Scientist: A phenylalanine at the tip of a helix marks this site on NusB, a transcription antitermination factor from Erysipelothrix. The binder is an 88-residue minibinder.

The target sequence is MIRQNERENAMIYLYQMLVKAEAKIEDILGDDGLLSDDFSGVIDNVLENIRNYRTLLDQQLIDWTFERLGFIEQAILLLALAEQKVLDTPKSVIIDEAIILSKKFSDEDSYKLVNATLDKVIQ

The starting binder is SKIREIMAKIEEMKAVLREQVAEVRKEQKVLKEIEKLVAEAGLPGDIQEKNEDSLWNIYNSLGGRLLMLQVAITKLDNMYARLEKILQ

Predicted starting complex, target first:
């Protein structure tokens, strides 16, 4: 429950960064937008490695490029990759939580792409 | 009590916001139908590219609207939870 809320806030932060809206999560979420040190570290990992993550994801997408995905899908995929590296969260948990985020914040069918992509990319 | 009255109004507002989420979901379904038709139409390459850019922008606009609705619902959930704790 606490980690689920933190993942949600982290996804929203990444979404804002992807749409070139610098660090506005505190403005949108206010007191509700808390990030732990763990998930602040996940965000830092995304920012430091975003080009590598885009390349890796782009290689695994069928009939799509990463840049053609919607920003919410991009944020979900980047978060999942960084969480694996930083927090060593089990693959099944990362994928299940990414599906939950996709169903809540993205198109109702996007979870299929999210699931298939992460299944190939996450070790 | 006043607390219970506030909680009831929070639930009412969430229902209104969920109706708006449902409308965005309908728009997303129609947009996907348009995407499929555009992909199958065999349009000249420059027109196809412009149409795909427009569709991508619309998709992201709908995503932004959905995100803001869900954030509002989350804030209302948090309010409800704080008030519920007071009643315990």
């Amino acid at each position: 429950m606490i980690r689920q809320n933190e993942r949600e806030n982290a996804m929203i932060y990444l979404y804002q960064m992807l749409v070139k809206a610098e660090a506005k999560i505190e403005d949108i979420l206010g007191d509700d937008g808390l990030l732990s040190d763990d998930f602040s570290g996940v965000i830092d990992n995304v920012l430091e490695n975003i080009r590598n993550y885009r390349t890796l994801l782009d290689q695994q997408l069928i009939d799509w490029t990463f840049e053609r995905l919607g920003f919410i899908e991009q944020a979900i995929l980047l978060l999942a990759l960084a969480e694996q590296k930083v927090l060593d969260t089990p693959k099944s948990v990362i994928i299940d939580e990414a599906i939950i985020l996709s169903k809540k914040f993205s198109d109702e069918d996007s979870y299929k792409l999210v699931n298939a992509t992460l299944d190939k990319v996450i070790q | 009590s006043k607390i219970r009255e506030i909680m009831a109004k929070i639930e009412e507002m969430k229902a209104v916001l969920r109706e708006q989420v449902a409308e965005v979901r309908k728009e997303q379904k129609v947009l996907k139908e348009i995407e499929k038709l555009v992909a199958e139409a065999g349009l000249p390459g420059d027109i196809q590219e412009k149409n795909e850019d427009s569709l991508w922008n619309i998709y992201n606009s709908l995503g932004g609207r959905l995100l803001m609705l869900q954030v509002a619902i989350t804030k209302l959930d948090n309010m409800y939870a704080r008030l519920e704790k007071i009643l315990q």

How do the two fit together?

Colleague: The binder's second helix runs from that phenylalanine, the target's F71, past its F105 and on toward its L29 and D32. The first helix meets the target's loop from S106 to E108. Every structure and outcome here is computed, and none has been measured. Each mutant is compared with the reference, the best design up to that point.

Scientist: What does T74S do, in the binder's second helix?

Colleague: Predicted affinity is about the same, so the starting design remains the reference. The threonine only grazes the target's E8 and K104. Serine lacks its methyl group, but the mutant has no reliably placed complex, so its contacts can't explain the result.

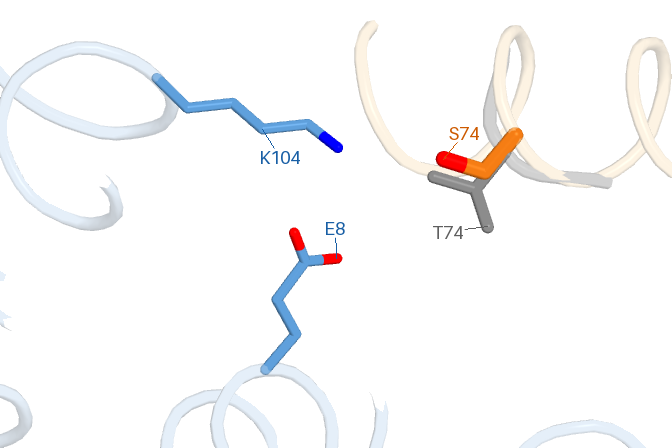
The binder's T74S is shown near the target's E8 and K104, with the old side chain gray, the new one orange and target residues blue. The close-ups each come from a single predicted structure, whose polar contacts are dashed; the description keeps to bonds found in a majority of the models.

Scientist: And V71L, on the same helix?

Colleague: Predicted affinity is much higher, and this becomes the reference. Valine lies against the target's I28 and L29, while leucine keeps L29 and trades I28 for I12. The extra carbon probably lets it reach farther into this hydrophobic patch. Nearby, the binder's N78 gains packing against the target's D32, while its L67 loses the target's I72 and its K75 loses a hydrogen bond to the target's I28 backbone.

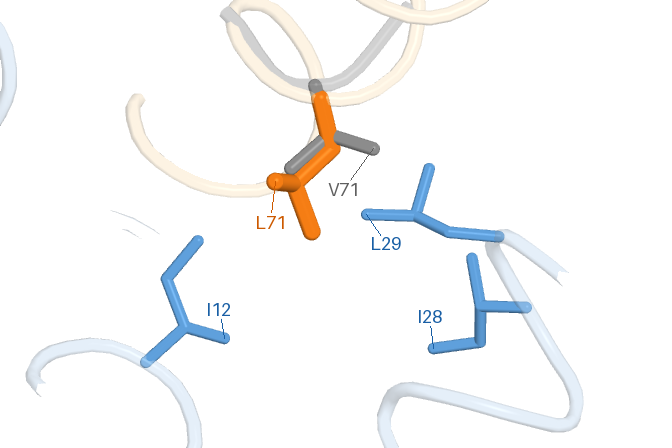
The binder's V71L is shown with the target's I12, I28 and L29.

Scientist: What about N60H, earlier in that helix?

Colleague: That mutant has far lower predicted affinity. Asparagine rests on the target's F71 and hydrogen-bonds to its backbone. Histidine still touches F71 and adds the target's Y15 and V19, but the hydrogen bond is gone. Extra surface contact apparently can't replace a well-placed amide.

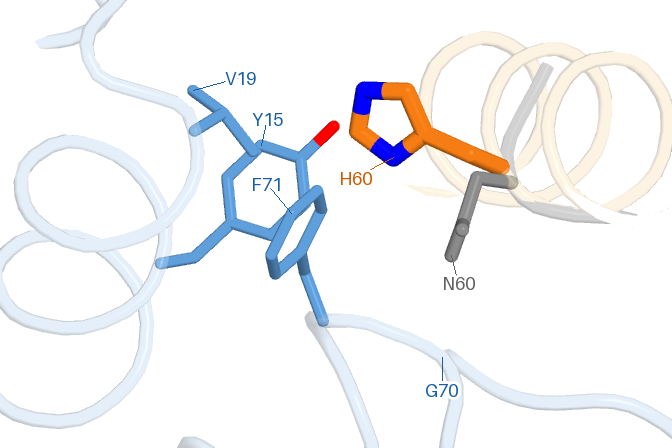
The binder's N60H is shown with the target's Y15, V19, G70 and F71.

Scientist: Suppose Y59R comes together with L71V.

Colleague: Predicted affinity is much lower. In the reference, the binder's Y59 lies against the target's G70, E73 and D107, and hydrogen-bonds to E73, S106, D107 and S110. Arginine might seem suited to those acidic neighbors, but it lacks the rigid ring, and no dependable complex emerges. L71V also undoes the earlier gain, so the arginine's share of the drop is unknown.

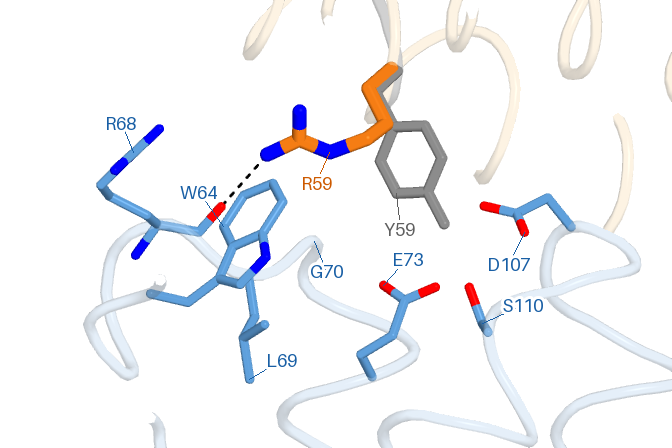
The binder's Y59R is shown among target residues including G70, E73, D107 and S110.

Scientist: And Y59H, again with L71V?

Colleague: Here too predicted affinity is far lower, and the binder's placement is uncertain. Histidine keeps a ring but is probably too short to reach where the tyrosine hydroxyl does. The return to valine clouds this result as well. Still, the starting design has a defined interface with valine, which suggests that losing the tyrosine does harm of its own.

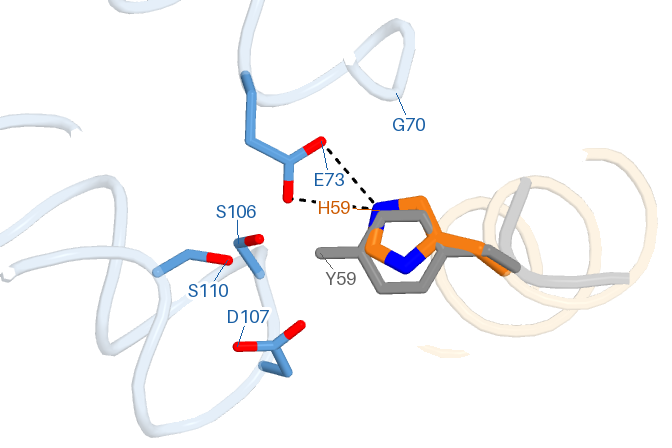
The binder's Y59H is shown with the target's G70, E73, S106, D107 and S110.

Scientist: Over on the binder's first helix, what does R25W do?

Colleague: It gives lower predicted affinity. Arginine hydrogen-bonds to the backbone of the target's K103, K104 and S106, and both packs and forms a salt bridge with E108. Tryptophan retains only the S106 bond. Backbone oxygens at the end of a helix, with an acid beside them, likely favor a positive side chain that can donate hydrogen bonds in several directions.

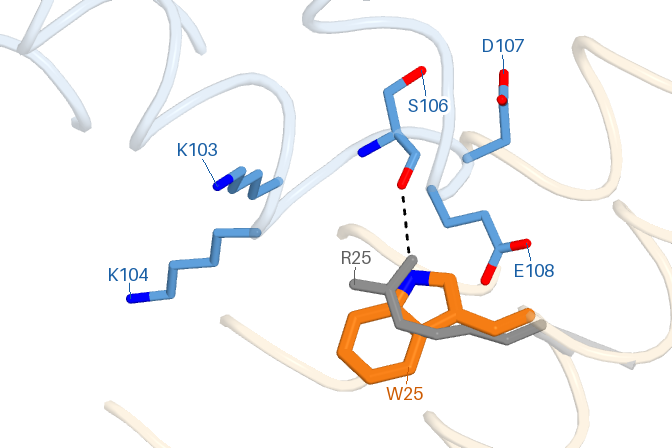
The binder's R25W is shown with the target's K103, K104, S106, D107 and E108.

Scientist: How does L71Y compare?

Colleague: Predicted affinity is lower than with leucine. Tyrosine hydrogen-bonds to the backbone of the target's I28 and L29 but gives up the packing on I12 and L29. Elsewhere, the binder's L67 regains the target's I72, and its Q28 loses the target's D107. I infer that filling the nonpolar patch matters more here than adding polar bonds at its edge.

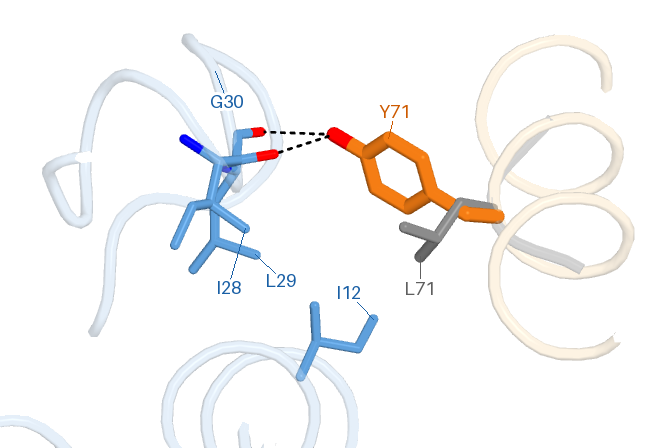
The binder's L71Y is shown with the target's I12, I28, L29 and G30.

Scientist: What happens with N60L and R82A, both in the second helix?

Colleague: The pair has much lower predicted affinity, and no clear binding arrangement. Leucine is close to asparagine in size but can't make its hydrogen bond to the target's F71 backbone. The binder's R82 merely brushes the target's D32. That makes N60L the likelier cause, though this mutant can't separate them.

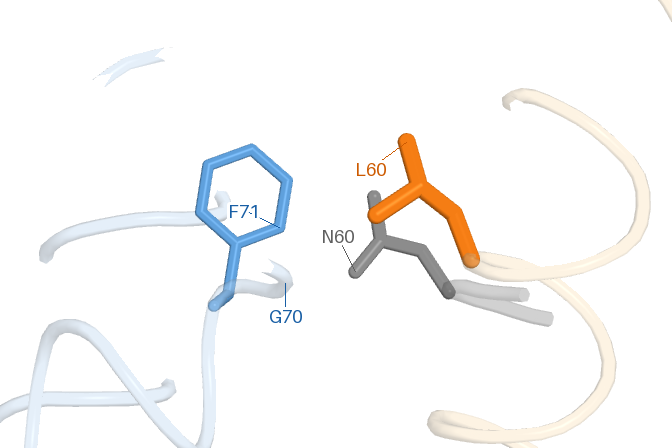
The binder's N60L is shown beside the target's G70 and F71.

Scientist: What about reversing a charge with K75E?

Colleague: Predicted affinity ends up lower. Lysine packs on the target's L29 and hydrogen-bonds to its backbone. Glutamate keeps the packing, loses the bond and puts a negative charge near the target's D32, which probably repels it. The binder's L71 also loses its packing on the target's I12, as does its N78 on D32.

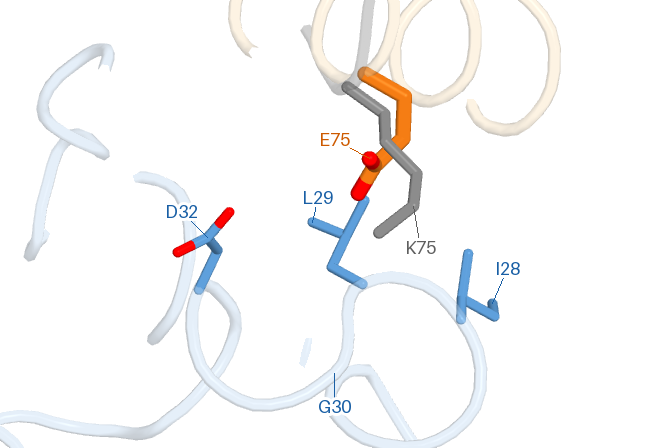
The binder's K75E is shown with the target's I28, L29, G30 and D32.

Scientist: L66I and Q70N are both conservative changes. How do they fare together?

Colleague: Together they give lower predicted affinity. At binder position 66, leucine touches the target's F105 and S106, and isoleucine only F105. At 70, the shorter asparagine keeps glutamine's packing on K104 and F105 and its bond to the K104 backbone. Farther along, the binder's L71 loses the target's I12, and its K75 loses the L29 backbone bond. The helix may sit a little differently, but neither change can be singled out.

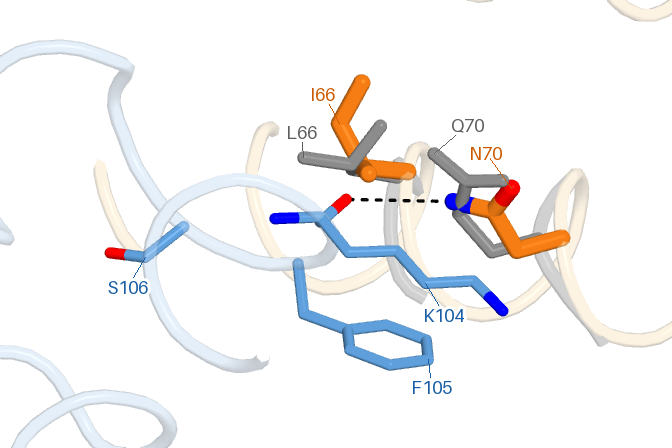
The binder's L66I and Q70N are shown with the target's K104, F105 and S106.

Scientist: And E52W, toward the start of the second helix?

Colleague: Predicted affinity is essentially unchanged, so the reference stays. Glutamate hardly reaches the target's R68, whereas tryptophan packs against it, and the binder's K75 gains a bond to the target's I28 backbone. An aromatic ring can pair well with arginine, but this contact at the rim seems to add little.

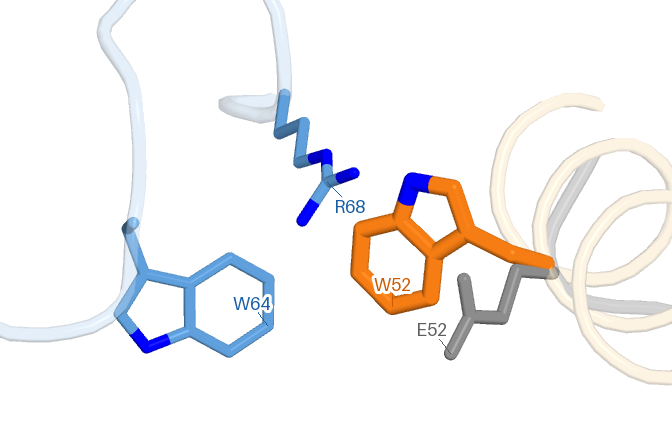
The binder's E52W is shown near the target's W64 and R68.

Scientist: What does L67Y do, midway along that helix?

Colleague: With tyrosine, predicted affinity is lower. Both side chains pack on the target's I12, Y15 and F105, so those contacts don't explain the loss. The binder's L71 and K75 gain packing on the target's I28, and K75 shifts its backbone bond from L29 to I28. Perhaps the bulkier, more polar ring fits less well and nudges the helix.

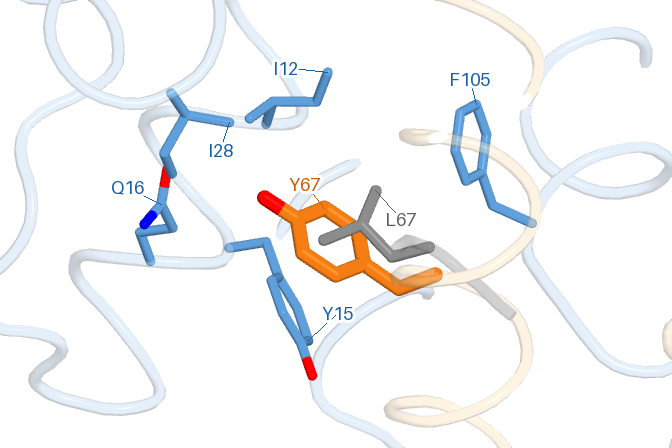
The binder's L67Y is shown with the target's I12, Y15, Q16, I28 and F105.

Scientist: And L67M combined with K75F?

Colleague: Lower predicted affinity is the result. Methionine keeps leucine's partners and adds the target's M11 and I72. Phenylalanine packs on the target's I28 and L29 but can't make lysine's hydrogen bond to the L29 backbone. Losing that bond and the positive charge may outweigh the added packing, though the flexible methionine could also be responsible.

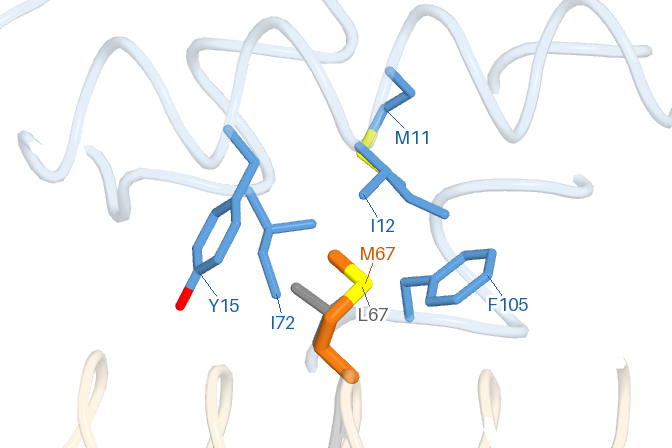
The binder's L67M is shown with the target's M11, I12, Y15, I72 and F105.

Scientist: What does N60L do by itself?

Colleague: Predicted affinity is far lower, again without a trustworthy complex. So this change is enough to cause a large drop without R82A. Neither leucine nor histidine stands in for asparagine, which points to its hydrogen bond with the target's F71 backbone as an anchor.

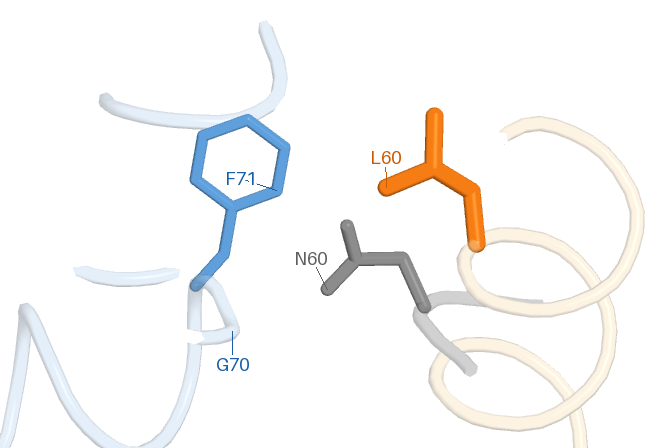
The binder's N60L, as a single change, is shown with the target's G70 and F71.

Scientist: Back on the first helix, how about R25E?

Colleague: It leaves predicted affinity much lower, with the binding geometry unresolved. Glutamate can't donate arginine's hydrogen bonds to the target's backbone, and in the same spot it would face the target's E108 with a like charge. That may be why it costs more than the neutral tryptophan.

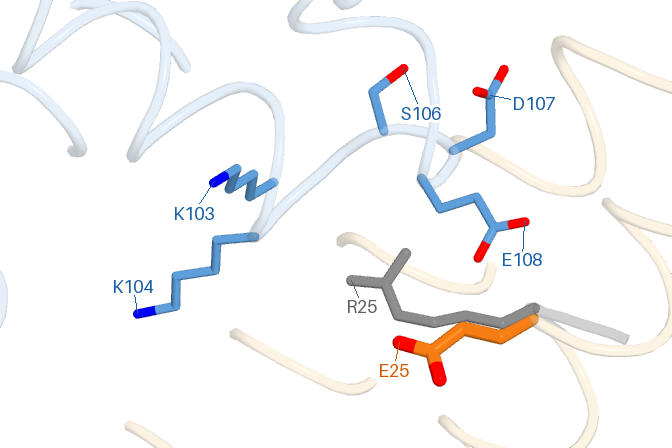
The binder's R25E is shown with the target's K103, K104, S106, D107 and E108.

Scientist: What about Q28E with L67D, one in each helix?

Colleague: Predicted affinity is much lower for this mutant, and it has no convincing docked structure. The binder's Q28 rests on the target's D107, where glutamate would bring acid against acid. Aspartate at 67 would bury a charge among the target's I12, Y15 and F105. Either could be costly, and their effects can't be told apart.

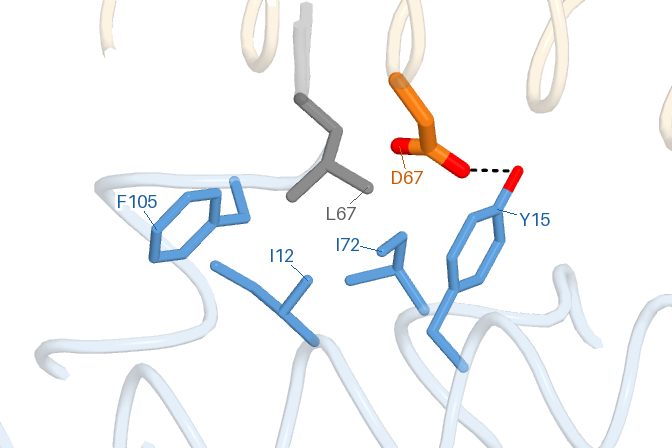
The binder's L67D is shown with the target's I12, Y15, I72 and F105.

Scientist: How does N78R fare, late in the second helix?

Colleague: Predicted affinity holds about level, and the change isn't kept. Asparagine packs on the target's D32 and hydrogen-bonds to it. Arginine keeps the packing and forms a salt bridge instead. Swapping one polar link for another with the same partner appears to be an even trade.

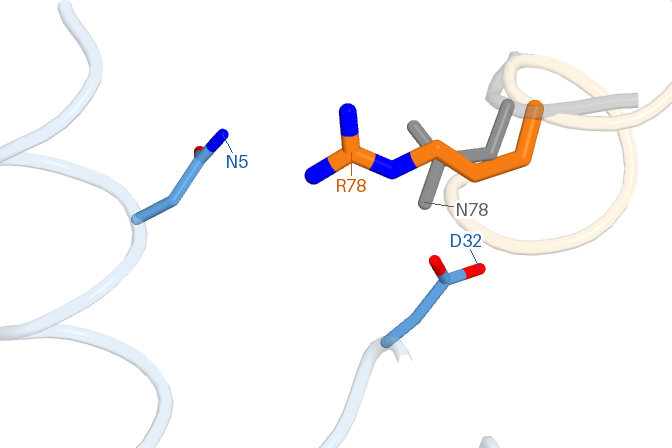
The binder's N78R is shown with the target's N5 and D32.

Scientist: And T74R?

Colleague: Predicted affinity is higher, making this the new reference, with L71 retained. Threonine just skims the target's K104. Arginine forms a salt bridge with the target's E8 and hydrogen-bonds to N9 and the backbone of D32. Its length probably gives it access to polar partners that threonine and serine are too short to use well.

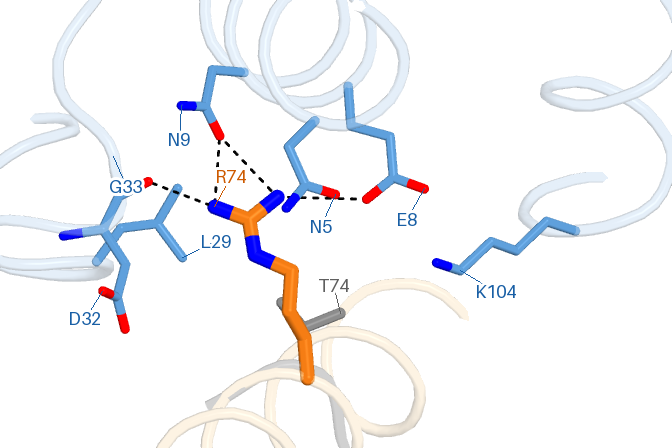
The binder's T74R is shown among target residues including E8, N9, D32 and K104.

Scientist: What does Q28F do when paired with R82A?

Colleague: The two give higher predicted affinity, and both are carried forward. Glutamine touches the target's D107, while phenylalanine covers S106 as well. Neither side chain at binder position 82 holds a steady contact. The binder's R74 gains packing on the target's L29 and a salt bridge with D32, while its Y59 loses hydrogen bonds to D107 and S110. The ring's broader packing is a plausible cause, but neither change appears alone, so the credit stays with the pair.

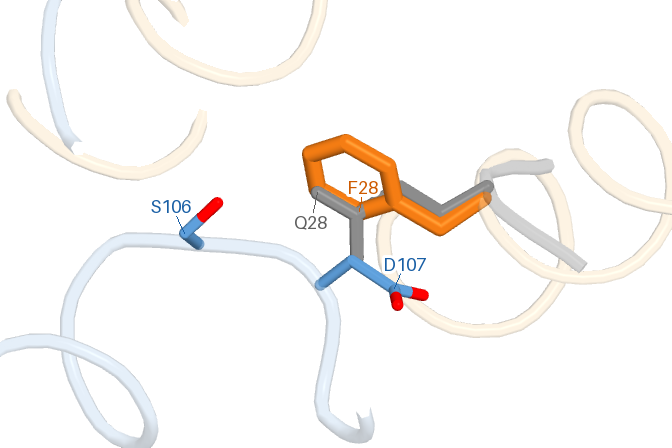
The binder's Q28F is shown with the target's S106 and D107.

Scientist: Which design is best overall?

Colleague: That last mutant, which carries Q28F, V71L, T74R and R82A. Its predicted affinity is much higher than the starting design's, and its interface is modelled with confidence.

Its sequence is SKIREIMAKIEEMKAVLREQVAEVRKEFKVLKEIEKLVAEAGLPGDIQEKNEDSLWNIYNSLGGRLLMLQLAIRKLDNMYAALEKILQ

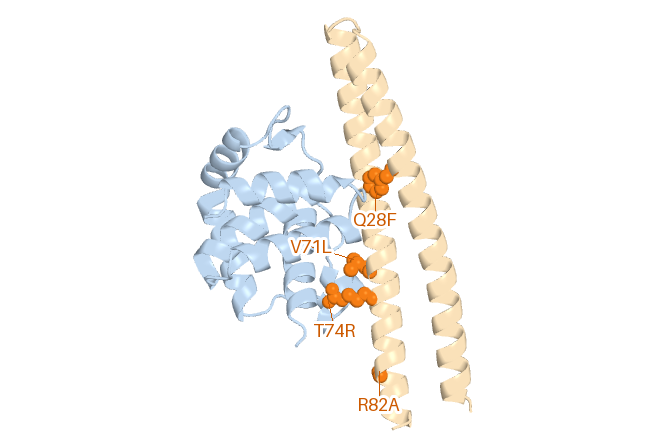
The final complex is shown with the target pale blue, the binder pale orange and the side chains that differ from the start as orange spheres.

Scientist: So what does this target want from a binder?

Colleague: The predictions favor a hydrophobic center with precise polar contacts around it. Leucines at binder positions 67 and 71 suit the patch formed by the target's I12, Y15, I28, L29 and F105. They also favor asparagine at 60 for the target's F71 backbone, arginine at 25 for the backbone near S106 and for E108, and a long positive side chain at 74 for E8, N9 and D32. The binder's K75 is worth keeping. The case for its Y59, L66, Q70 and F28 is less direct, resting on combined changes. Its W56 bonds to the target's R68 and L69 backbone but is never varied, while positions 52 and 78 tolerate the replacements tried.

They disfavor acids facing the target's D32 or E108, tyrosine in place of either central leucine, and giving up the backbone hydrogen bonds at binder positions 25 and 60 for extra bulk or a nonpolar side chain.